# Fitting a minibinder to a Eubacteriales phosphoesterase

A phenylalanine on one of the target's helices lay among the aromatic side chains of a 71-residue minibinder. The target was a phosphoesterase from Eubacteriales, and the site ran from that helix across neighbouring loops to a strand. Every structure and outcome here reflects a computed view of the interface, not a laboratory measurement.

Target sequence: MKIAVLSDIHGNGIALSYAIKDFKNLGINKIIILGDVVMKGPMPSQVMELLNDKSLEILAWIKGNTDMWFEEISETWMNSSVKERQLYLYYKYAEDNLKKEQILFIKNLPLEYSLLLNEFKILCVHGTPKSIVEAIDDSVSEDEIRKAINGVSEQVILCGHSHTCFIGEVNNKKIFNVGSIGNSLDGDNRISYGILDISKKEIKCTNRRIEYPINEIIDISIKNKFPLLDEYKSVILTACMNLKQ

Starting binder: DDEGAFSEVYARQFYQFAKNDVRQRFARQGREGDPITRADLVEALREYQRKNGMEEALVEFVIARLDEFMR

In silico complex, binder last:
């Protein structure tokens, strides 16, 4: 059984459409969605419509930290720190460009989900088992990973949030951070998503990196007057955070 | 109860999540071959509601469509 594991789509409908074509060409129609689907990108409603494809079987869909913004961000953030104002602008763009039913659906998603597939227990989280805003990637020591996964009964942990792919094993648990569909931050601007290949004997984790027409998502961001446009274009092109000083 | 925000497309997706929950429970119980009943799905939706804080009106919107979704 093969499953596509998607995370951190961030309103990039062009990248998502190319990822869907890629895993369908591999004969894969079962998916897991690890959150951060609509915020911080120019095509929030279109991303939701792509995921309404009846040929896809969604085994799990959990919230990421930006999906919580429908519950956490308010108008008072406009008058707060520069960073909080920037987050409000991203949130307001998504709110203005989503249907009410799409927002209601996202607000009713779980924060985590546990799957039993072919006798393998699989935990889906956005960040870590203990925090939606922390992550597991190459920058985290093995000791810190061990603390973050302490008490987890599942043999496989699927995660995202860092926008960087990571495959590792700690305490005989496989950890698979699938990276980002639409907002990679590892210096490689390609789509990142995961494939789980589940047999009776083992689970095999493979990261896929797929090119997509980046100029098309940039053109859409301009046309739609997406906020903080220069920062968005820089991240999409370079796959690096724009650190000022 | 704002039924104007409720969508059959997303109600069907909550039905699929409930169905997946029942399948997971059946697998743990060695009942993979057992048919999923409407009562099983109602129970799974109420458990989902309890765990995730799902709005009562939305849960009832999904329940009202279970017979259609199960065909």
């Amino acid at each position: 059984m093969k499953i596509a594991v998607l995370s951190d789509i961030h309103g990039n409908g062009i990248a998502l459409s190319y990822a869907i074509k890629d895993f369908k060409n591999l004969g894969i129609n079962k998916i897991i969605i690890l959150g951060d689907v609509v915020m911080k990108g120019p095509m929030p409603s279109q991303v939701m419509e792509l995921l309404n494809d009846k040929s896809l079987e969604i085994l799990a869909w959990i919230k990421g930290n930006t999906d919580m913004w429908f519950e956490e961000i308010s108008e008072t953030w406009m008058n707060s720190s520069v960073k909080e104002r920037q987050l409000y602008l991203y949130y307001k763009y998504a709110e203005d460009n989503l249907k009410k039913e799409q927002i209601l659906f996202i607000k009713n998603l779980p924060l985590e989900y546990s799957l039993l597939l072919n006798e393998f227990k699989i935990l889906c989280v956005h960040g870590t088992p203990k925090s939606i805003v922390e992550a597991i990637d190459d920058s985290v020591s093995e000791d810190e990973i061990r603390k973050a996964i302490n008490g987890v009964s599942e043999q496989v942990i699927l995660c995202g949030h860092s926008h960087t792919c990571f495959i590792g094993e700690v305490n005989n648990k496989k950890i698979f951070n699938v990276g980002s569909i639409g907002n990679s931050l590892d210096g490689d601007n390609r789509i990142s998503y995961g494939i789980l290949d589940i047999s009776k004997k083992e689970i095999k984790c493979t990261n896929r990196r797929i090119e997509y027409p980046i100029n098309e998502i940039i053109d859409i961001s301009i046309k739609n007057k997406f906020p903080l446009l220069d920062e968005y274009k820089s991240v999409i092109l370079t796959a690096c955070m724009n650190l000022k000083q | 109860d704002d039924e104007g925000a409720f969508s059959e497309v997303y109600a069907r997706q909550f039905y699929q999540f409930a169905k997946n929950d029942v399948r997971q429970r059946f697998a743990r119980q060695g009942r993979e071959g057992d048919p999923i009943t409407r009562a099983d799905l109602v129970e799974a939706l109420r458990e989902y509601q309890r765990k995730n804080g799902m709005e009562e009106a939305l849960v009832e919107f999904v329940i009202a469509r279970l017979d259609e979704f199960m065909r």

The binder's first helix placed Tyr10, Gln13, Phe14 and Phe17 around that phenylalanine, target Phe105, while binder Gln24 and Arg28 reached the strand at target Leu116. Each trial was compared with the baseline, the best design up to that point.

## The first helix and the target loop at Pro110

In trial 1, Q13R with F17L weakened predicted binding. Binder Arg13 kept the glutamine's packing and added a hydrogen bond to the backbone of target Leu51. Leu17 retained target Phe105 but lost the ring's contacts with Trp61 and Leu109, which may have outweighed that gain in this setting. The starting design remained the baseline.

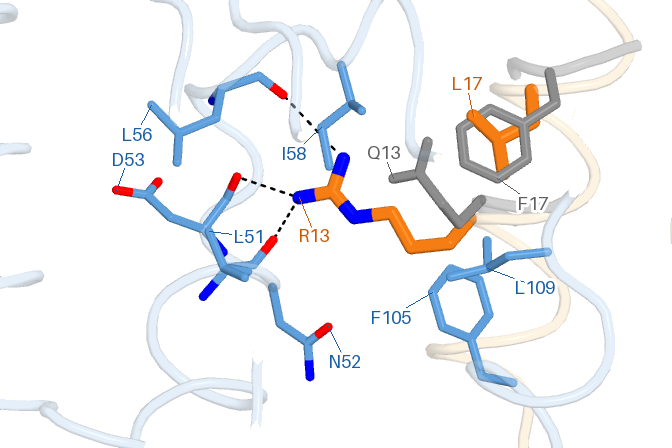
Q13R and F17L near target Leu51, Ile58 and Phe105, with old side chains gray, new ones orange and target residues blue. These views use one predicted model apiece and draw its polar contacts as dashes; a bond that most other predictions lack is treated as absent in the text.

In trial 2, introducing F17L and Q24L sharply lowered predicted binding. Binder Leu17 met target Ala60 in place of Trp61, Phe105 and Leu109. Leu24 only grazed the strand and could not reproduce the glutamine's hydrogen bond to the backbone of target Leu116. Loosening both patches together probably explained the drop.

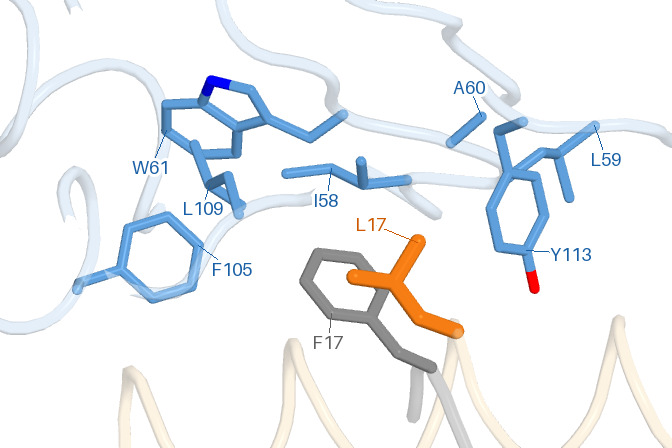
F17L beside target Ala60, Trp61, Phe105 and Leu109.

The D2V and N52K variant of trial 3 was judged worse in modelled binding. Binder position 2 made no lasting target contact either way, and Lys52, on the second helix, rested on target Pro110 as the asparagine had. Nearby, binder Tyr48 lost its hydrogen bond to the backbone of target Asn108, a possible indirect cost.

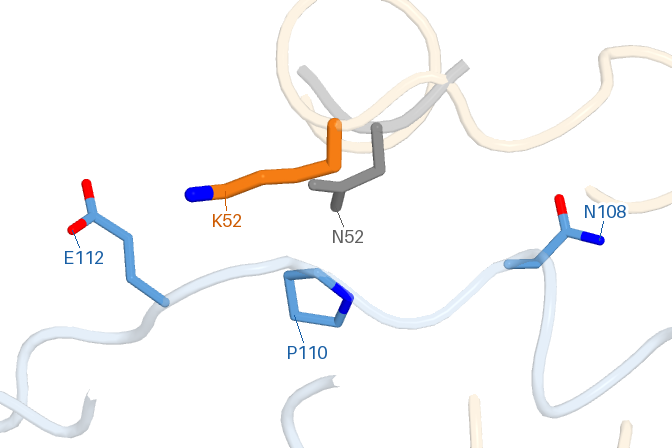
N52K beside target Asn108, Pro110 and Glu112.

With R23I and M54D present in trial 4, the predicted hold loosened greatly. Binder position 23 lost a marginal contact with target Glu57, while loop residue Asp54 still lay against target Asn108. The contacts did not explain so large a drop, although partly burying a carboxylate can be costly.

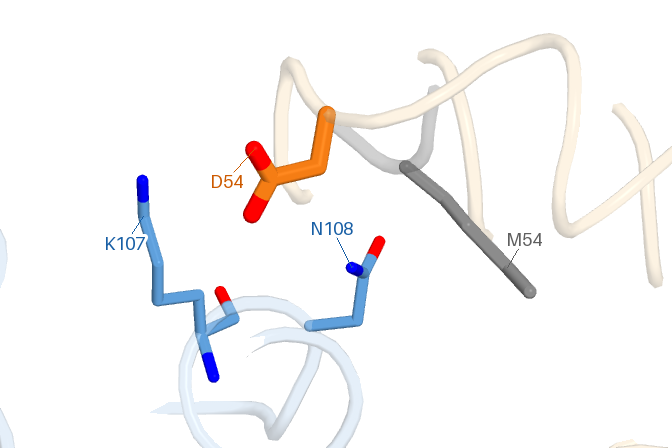
M54D beside target Lys107 and Asn108.

## The target's helices and strand

In trial 5, Y10Q with R28A greatly weakened predicted binding. Binder Tyr10 had spanned target Met48, Asn52, Glu101, Gln102 and Phe105, hydrogen bonding to Asn52. Gln10 reached only Phe105 and the Glu101 backbone, and Ala28 lost target Leu116. Removing the broad aromatic ring was a plausible cause, though not an isolated one.

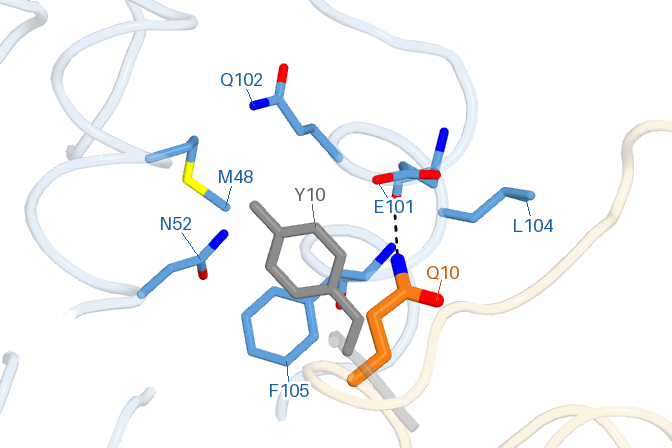
Y10Q among target Met48, Asn52, Glu101 and Phe105.

Introducing V9I and Q24S in trial 6 left predicted binding about the same, and the baseline stood. Binder Ile9 touched target Asn52 as valine had. Ser24 gave up the backbone hydrogen bond to target Leu116 and most of the strand packing, suggesting that these were dispensable here.

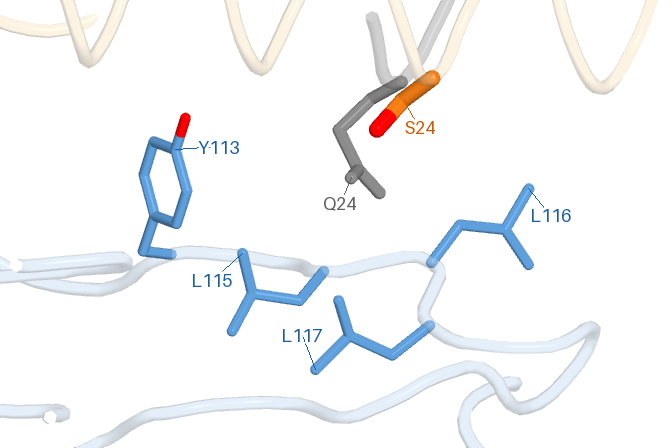
Q24S facing target Leu115 and Leu116.

The V9H and Q13F variant of trial 7 came out worse in computed binding. Binder His9 gained a hydrogen bond to target Asn52, and Phe13 kept target Ile58 and Phe105. However, binder Phe17 lost its own contact with Phe105, perhaps because the neighbouring rings competed for space.

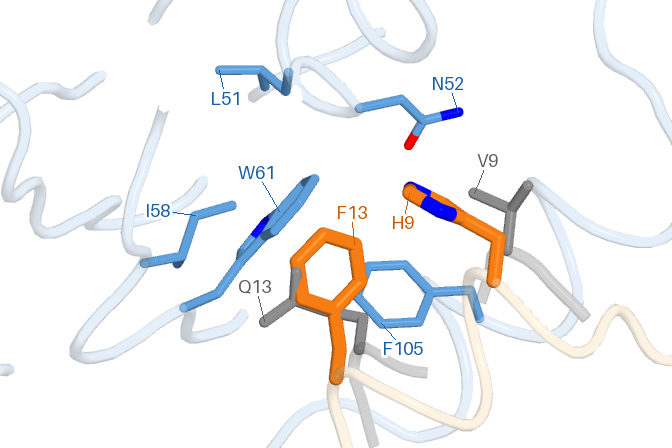
V9H and Q13F near target Asn52, Ile58 and Phe105.

With Y10I and Q24G in trial 8, the modelled hold became far looser. Binder Ile10 retained target Glu101 and Phe105 but lost Met48, Asn52 and Gln102, while Gly24 scarcely reached target Leu116. Hydrophobicity alone seemed a poor substitute for the tyrosine, and glycine may also have destabilized the helix.

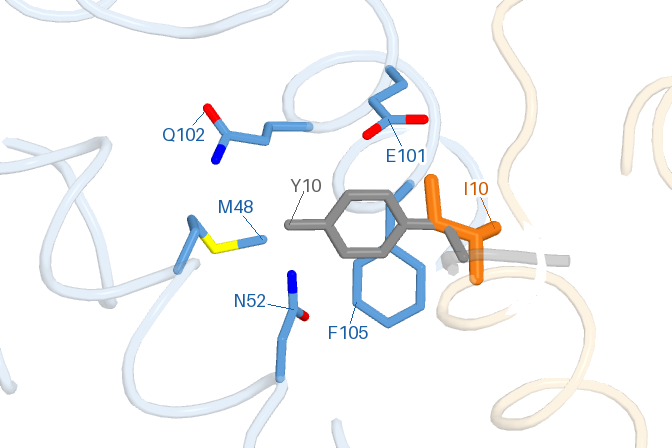
Y10I among target Met48, Asn52, Glu101 and Phe105.

## Around target Phe105 and Asn108

In trial 9, Q13M with M54Y markedly weakened predicted binding. Binder Met13 stayed on target Phe105 but exchanged Ile58 for Asn52 and Trp61. Tyr54 kept the methionine's contact with target Asn108. The contacts offered no clear explanation, though both replacements of binder Met54 so far had accompanied large losses.

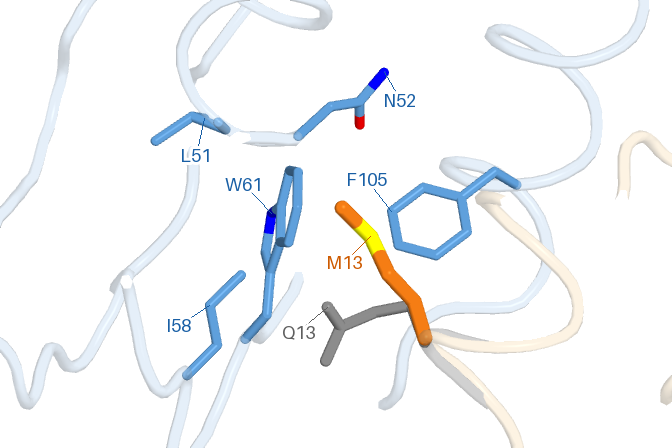
Q13M near target Asn52, Ile58, Trp61 and Phe105.

Introducing Q13H and F14Y in trial 10 lowered expected binding. Binder His13 left target Ile58, meeting Trp61 and hydrogen bonding to Asn52. Tyr14 kept target Phe105 but lost Asn108, which also lost its packing with binder Met54 and its bond to binder Tyr48. The added hydroxyl may have disturbed that cluster.

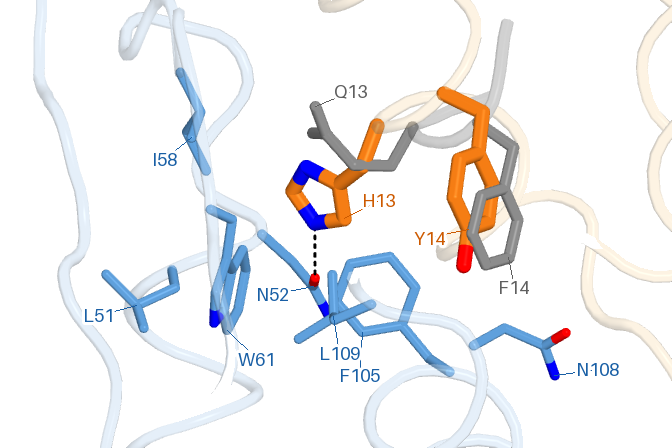
Q13H and F14Y near target Asn52, Trp61, Phe105 and Asn108.

## The target loop at Leu59 and the rim of the site

The N20D and R28K variant of trial 11 was judged far worse in predicted binding. Binder Asn20 had hydrogen bonded to the backbone of target Ile58 and Leu59, whereas Asp20 merely brushed Tyr113. Lys28 lost target Leu116. Aspartate lacks the amide's hydrogen bond donor, and its charge probably suited this loop poorly.

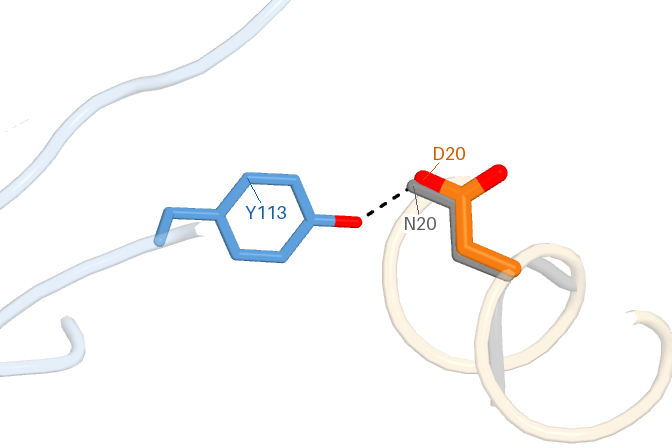
N20D near target Tyr113, with the old binder laid onto the new pose.

With S7E and L58F in trial 12, the computed hold loosened greatly. Binder Glu7 remained against target Glu101, now bringing negative charges together. On the binder's third helix, Leu58 had packed against target Leu104 and Asn108, but Phe58 only skimmed Asn108. Repulsion and lost packing could both have contributed.

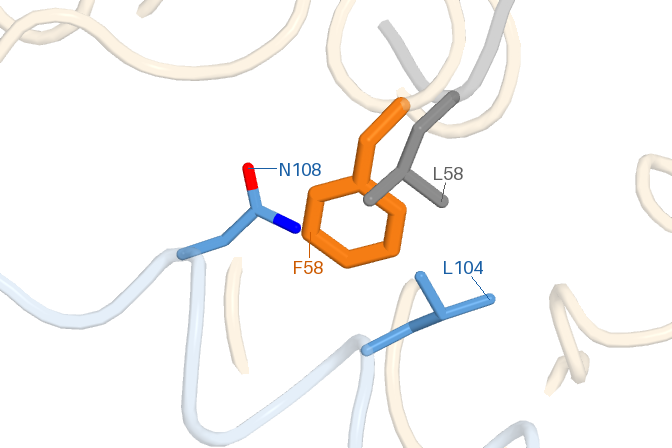
L58F beside target Leu104 and Asn108.

In trial 13, F17L with N20V strengthened predicted binding. Binder Leu17 kept only target Phe105, while Val20 traded the asparagine's backbone hydrogen bonds for packing against target Leu59 and Tyr113. Since F17L had appeared in weaker designs, a good nonpolar fit for valine seemed the likely difference, alone or together with the leucine. Both replacements entered the baseline.

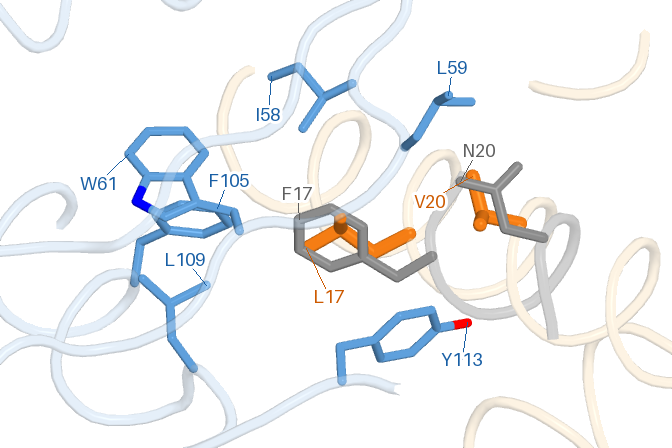
F17L and N20V near target Leu59, Phe105 and Tyr113.

Introducing A5P and R28F in trial 14 sharply lowered modelled binding. In the new baseline, binder Ala5 touched target Lys100 and Leu104, and Arg28 hydrogen bonded to target Ser114. Pro5 lost that packing, and Phe28 lay against target Leu116 and Lys121 without the polar bonds. Either loss could have mattered.

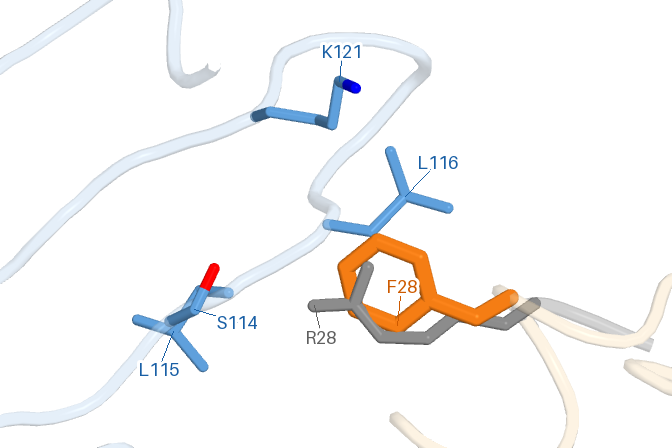
R28F near target Ser114, Leu116 and Lys121.

## Along the target helix from Glu101 to Asn108

The F14L and M54L variant of trial 15 fared far worse in predicted binding. Binder Phe14 had packed against target Phe105 and Asn108, but Leu14 hardly reached Phe105. Leu54 kept its contact with Asn108 and added a hydrogen bond through its own backbone, so the missing ring seemed the likelier cause.

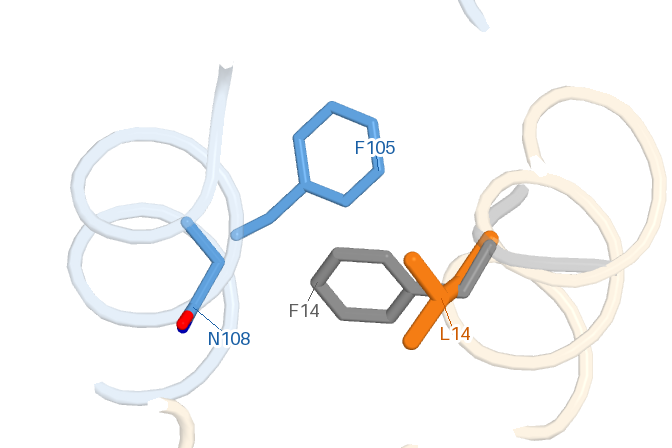
F14L facing target Phe105 and Asn108.

With A5D and F14M in trial 16, the expected hold was much looser. Binder Asp5 kept target Lys100 but lost Leu104, and Met14 kept target Phe105 but lost Asn108. Farther along, binder Val20 and Asp21 stopped packing against target Tyr113, and binder Arg23 lost a salt bridge to target Glu57. The helix may have seated differently without the rigid ring.

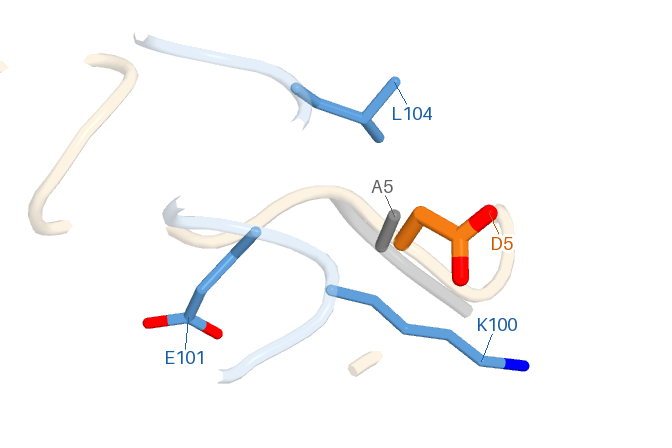
A5D near target Lys100, Glu101 and Leu104.

In trial 17, Q13R with Y48R strengthened predicted binding. Binder Arg13 kept the baseline's contact with target Phe105 and its bond to the Leu51 backbone, lost a bond to target Asn52, and regained Ile58. Arg48 gave up the tyrosine's hold on target Asn108 and only grazed Pro110, yet binder Glu55 and Leu58 returned to Asn108.

Arginine's long chain and polar tip may have suited the mixed surface facing position 13, but Q13R had also appeared in the weaker design of trial 1, and neither replacement was tested alone. Both were carried forward.

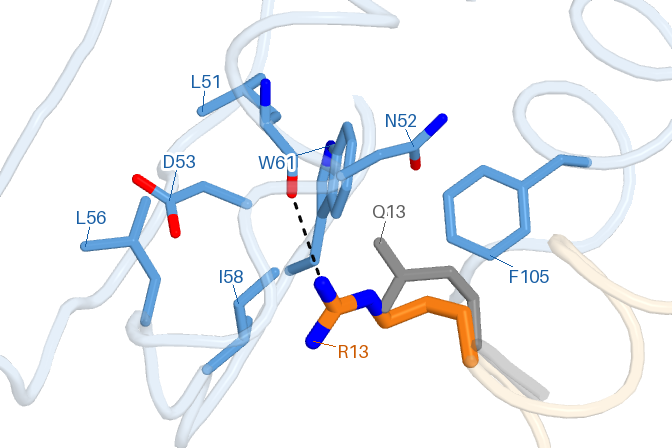
Q13R near target Leu51, Asn52, Ile58 and Phe105.

Introducing F6L and V9E in trial 18 left predicted binding essentially unchanged. Binder Leu6 kept target Leu104 and added Glu101, while Glu9 turned a faint contact with target Asn52 into packing and a hydrogen bond. These additions brought no evident net gain, and neither replacement was kept.

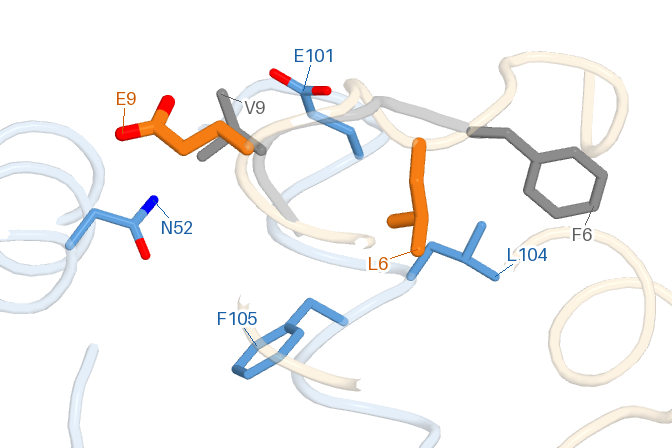
F6L and V9E near target Asn52, Glu101 and Leu104.

## The whole interface

The best design was that of trial 17, carrying Q13R, F17L, N20V and Y48R. It was predicted to bind better than the start, with a confidently modelled interface.

Final binder: DDEGAFSEVYARRFYQLAKVDVRQRFARQGREGDPITRADLVEALRERQRKNGMEEALVEFVIARLDEFMR

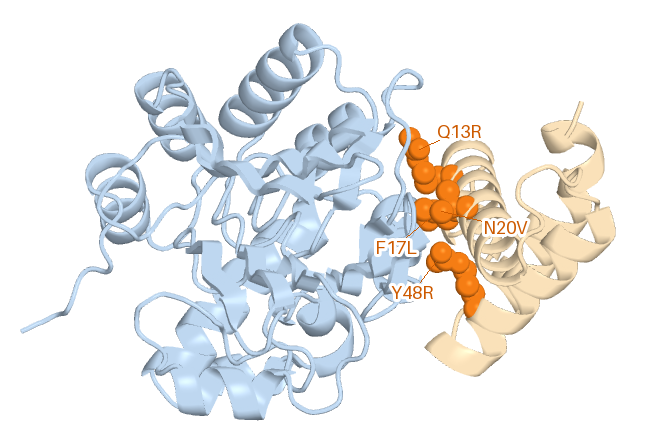
The final complex, with the target pale blue, the binder pale orange and side chains that differ from the start as orange spheres.

Because replacements came in pairs, the preferences at single positions remained inferences. The predictions favored a helix that surrounded target Phe105, with tyrosine at binder position 10 bridging the target's helices and phenylalanine at 14 reaching target Asn108. They favored leucine at 17 when paired with a small nonpolar valine at 20 against target Leu59 and, in that setting, arginines at 13 and 48 together. At the strand, the best design used binder Asp21 to hydrogen bond to target Tyr113 and a long, polar Arg28 to reach target Ser114. Around target Asn108, it kept nonpolar binder Met54 and Leu58.

Binder positions 6, 9 and 24 tolerated some change. The predictions disfavored designs that removed the rings at 10 or 14, put a ring at 13, replaced Arg28 or Met54, or placed acidic side chains beside target Glu101 or the Leu59 loop. They generally favored preserving the central packing over adding hydrogen bonds at its expense.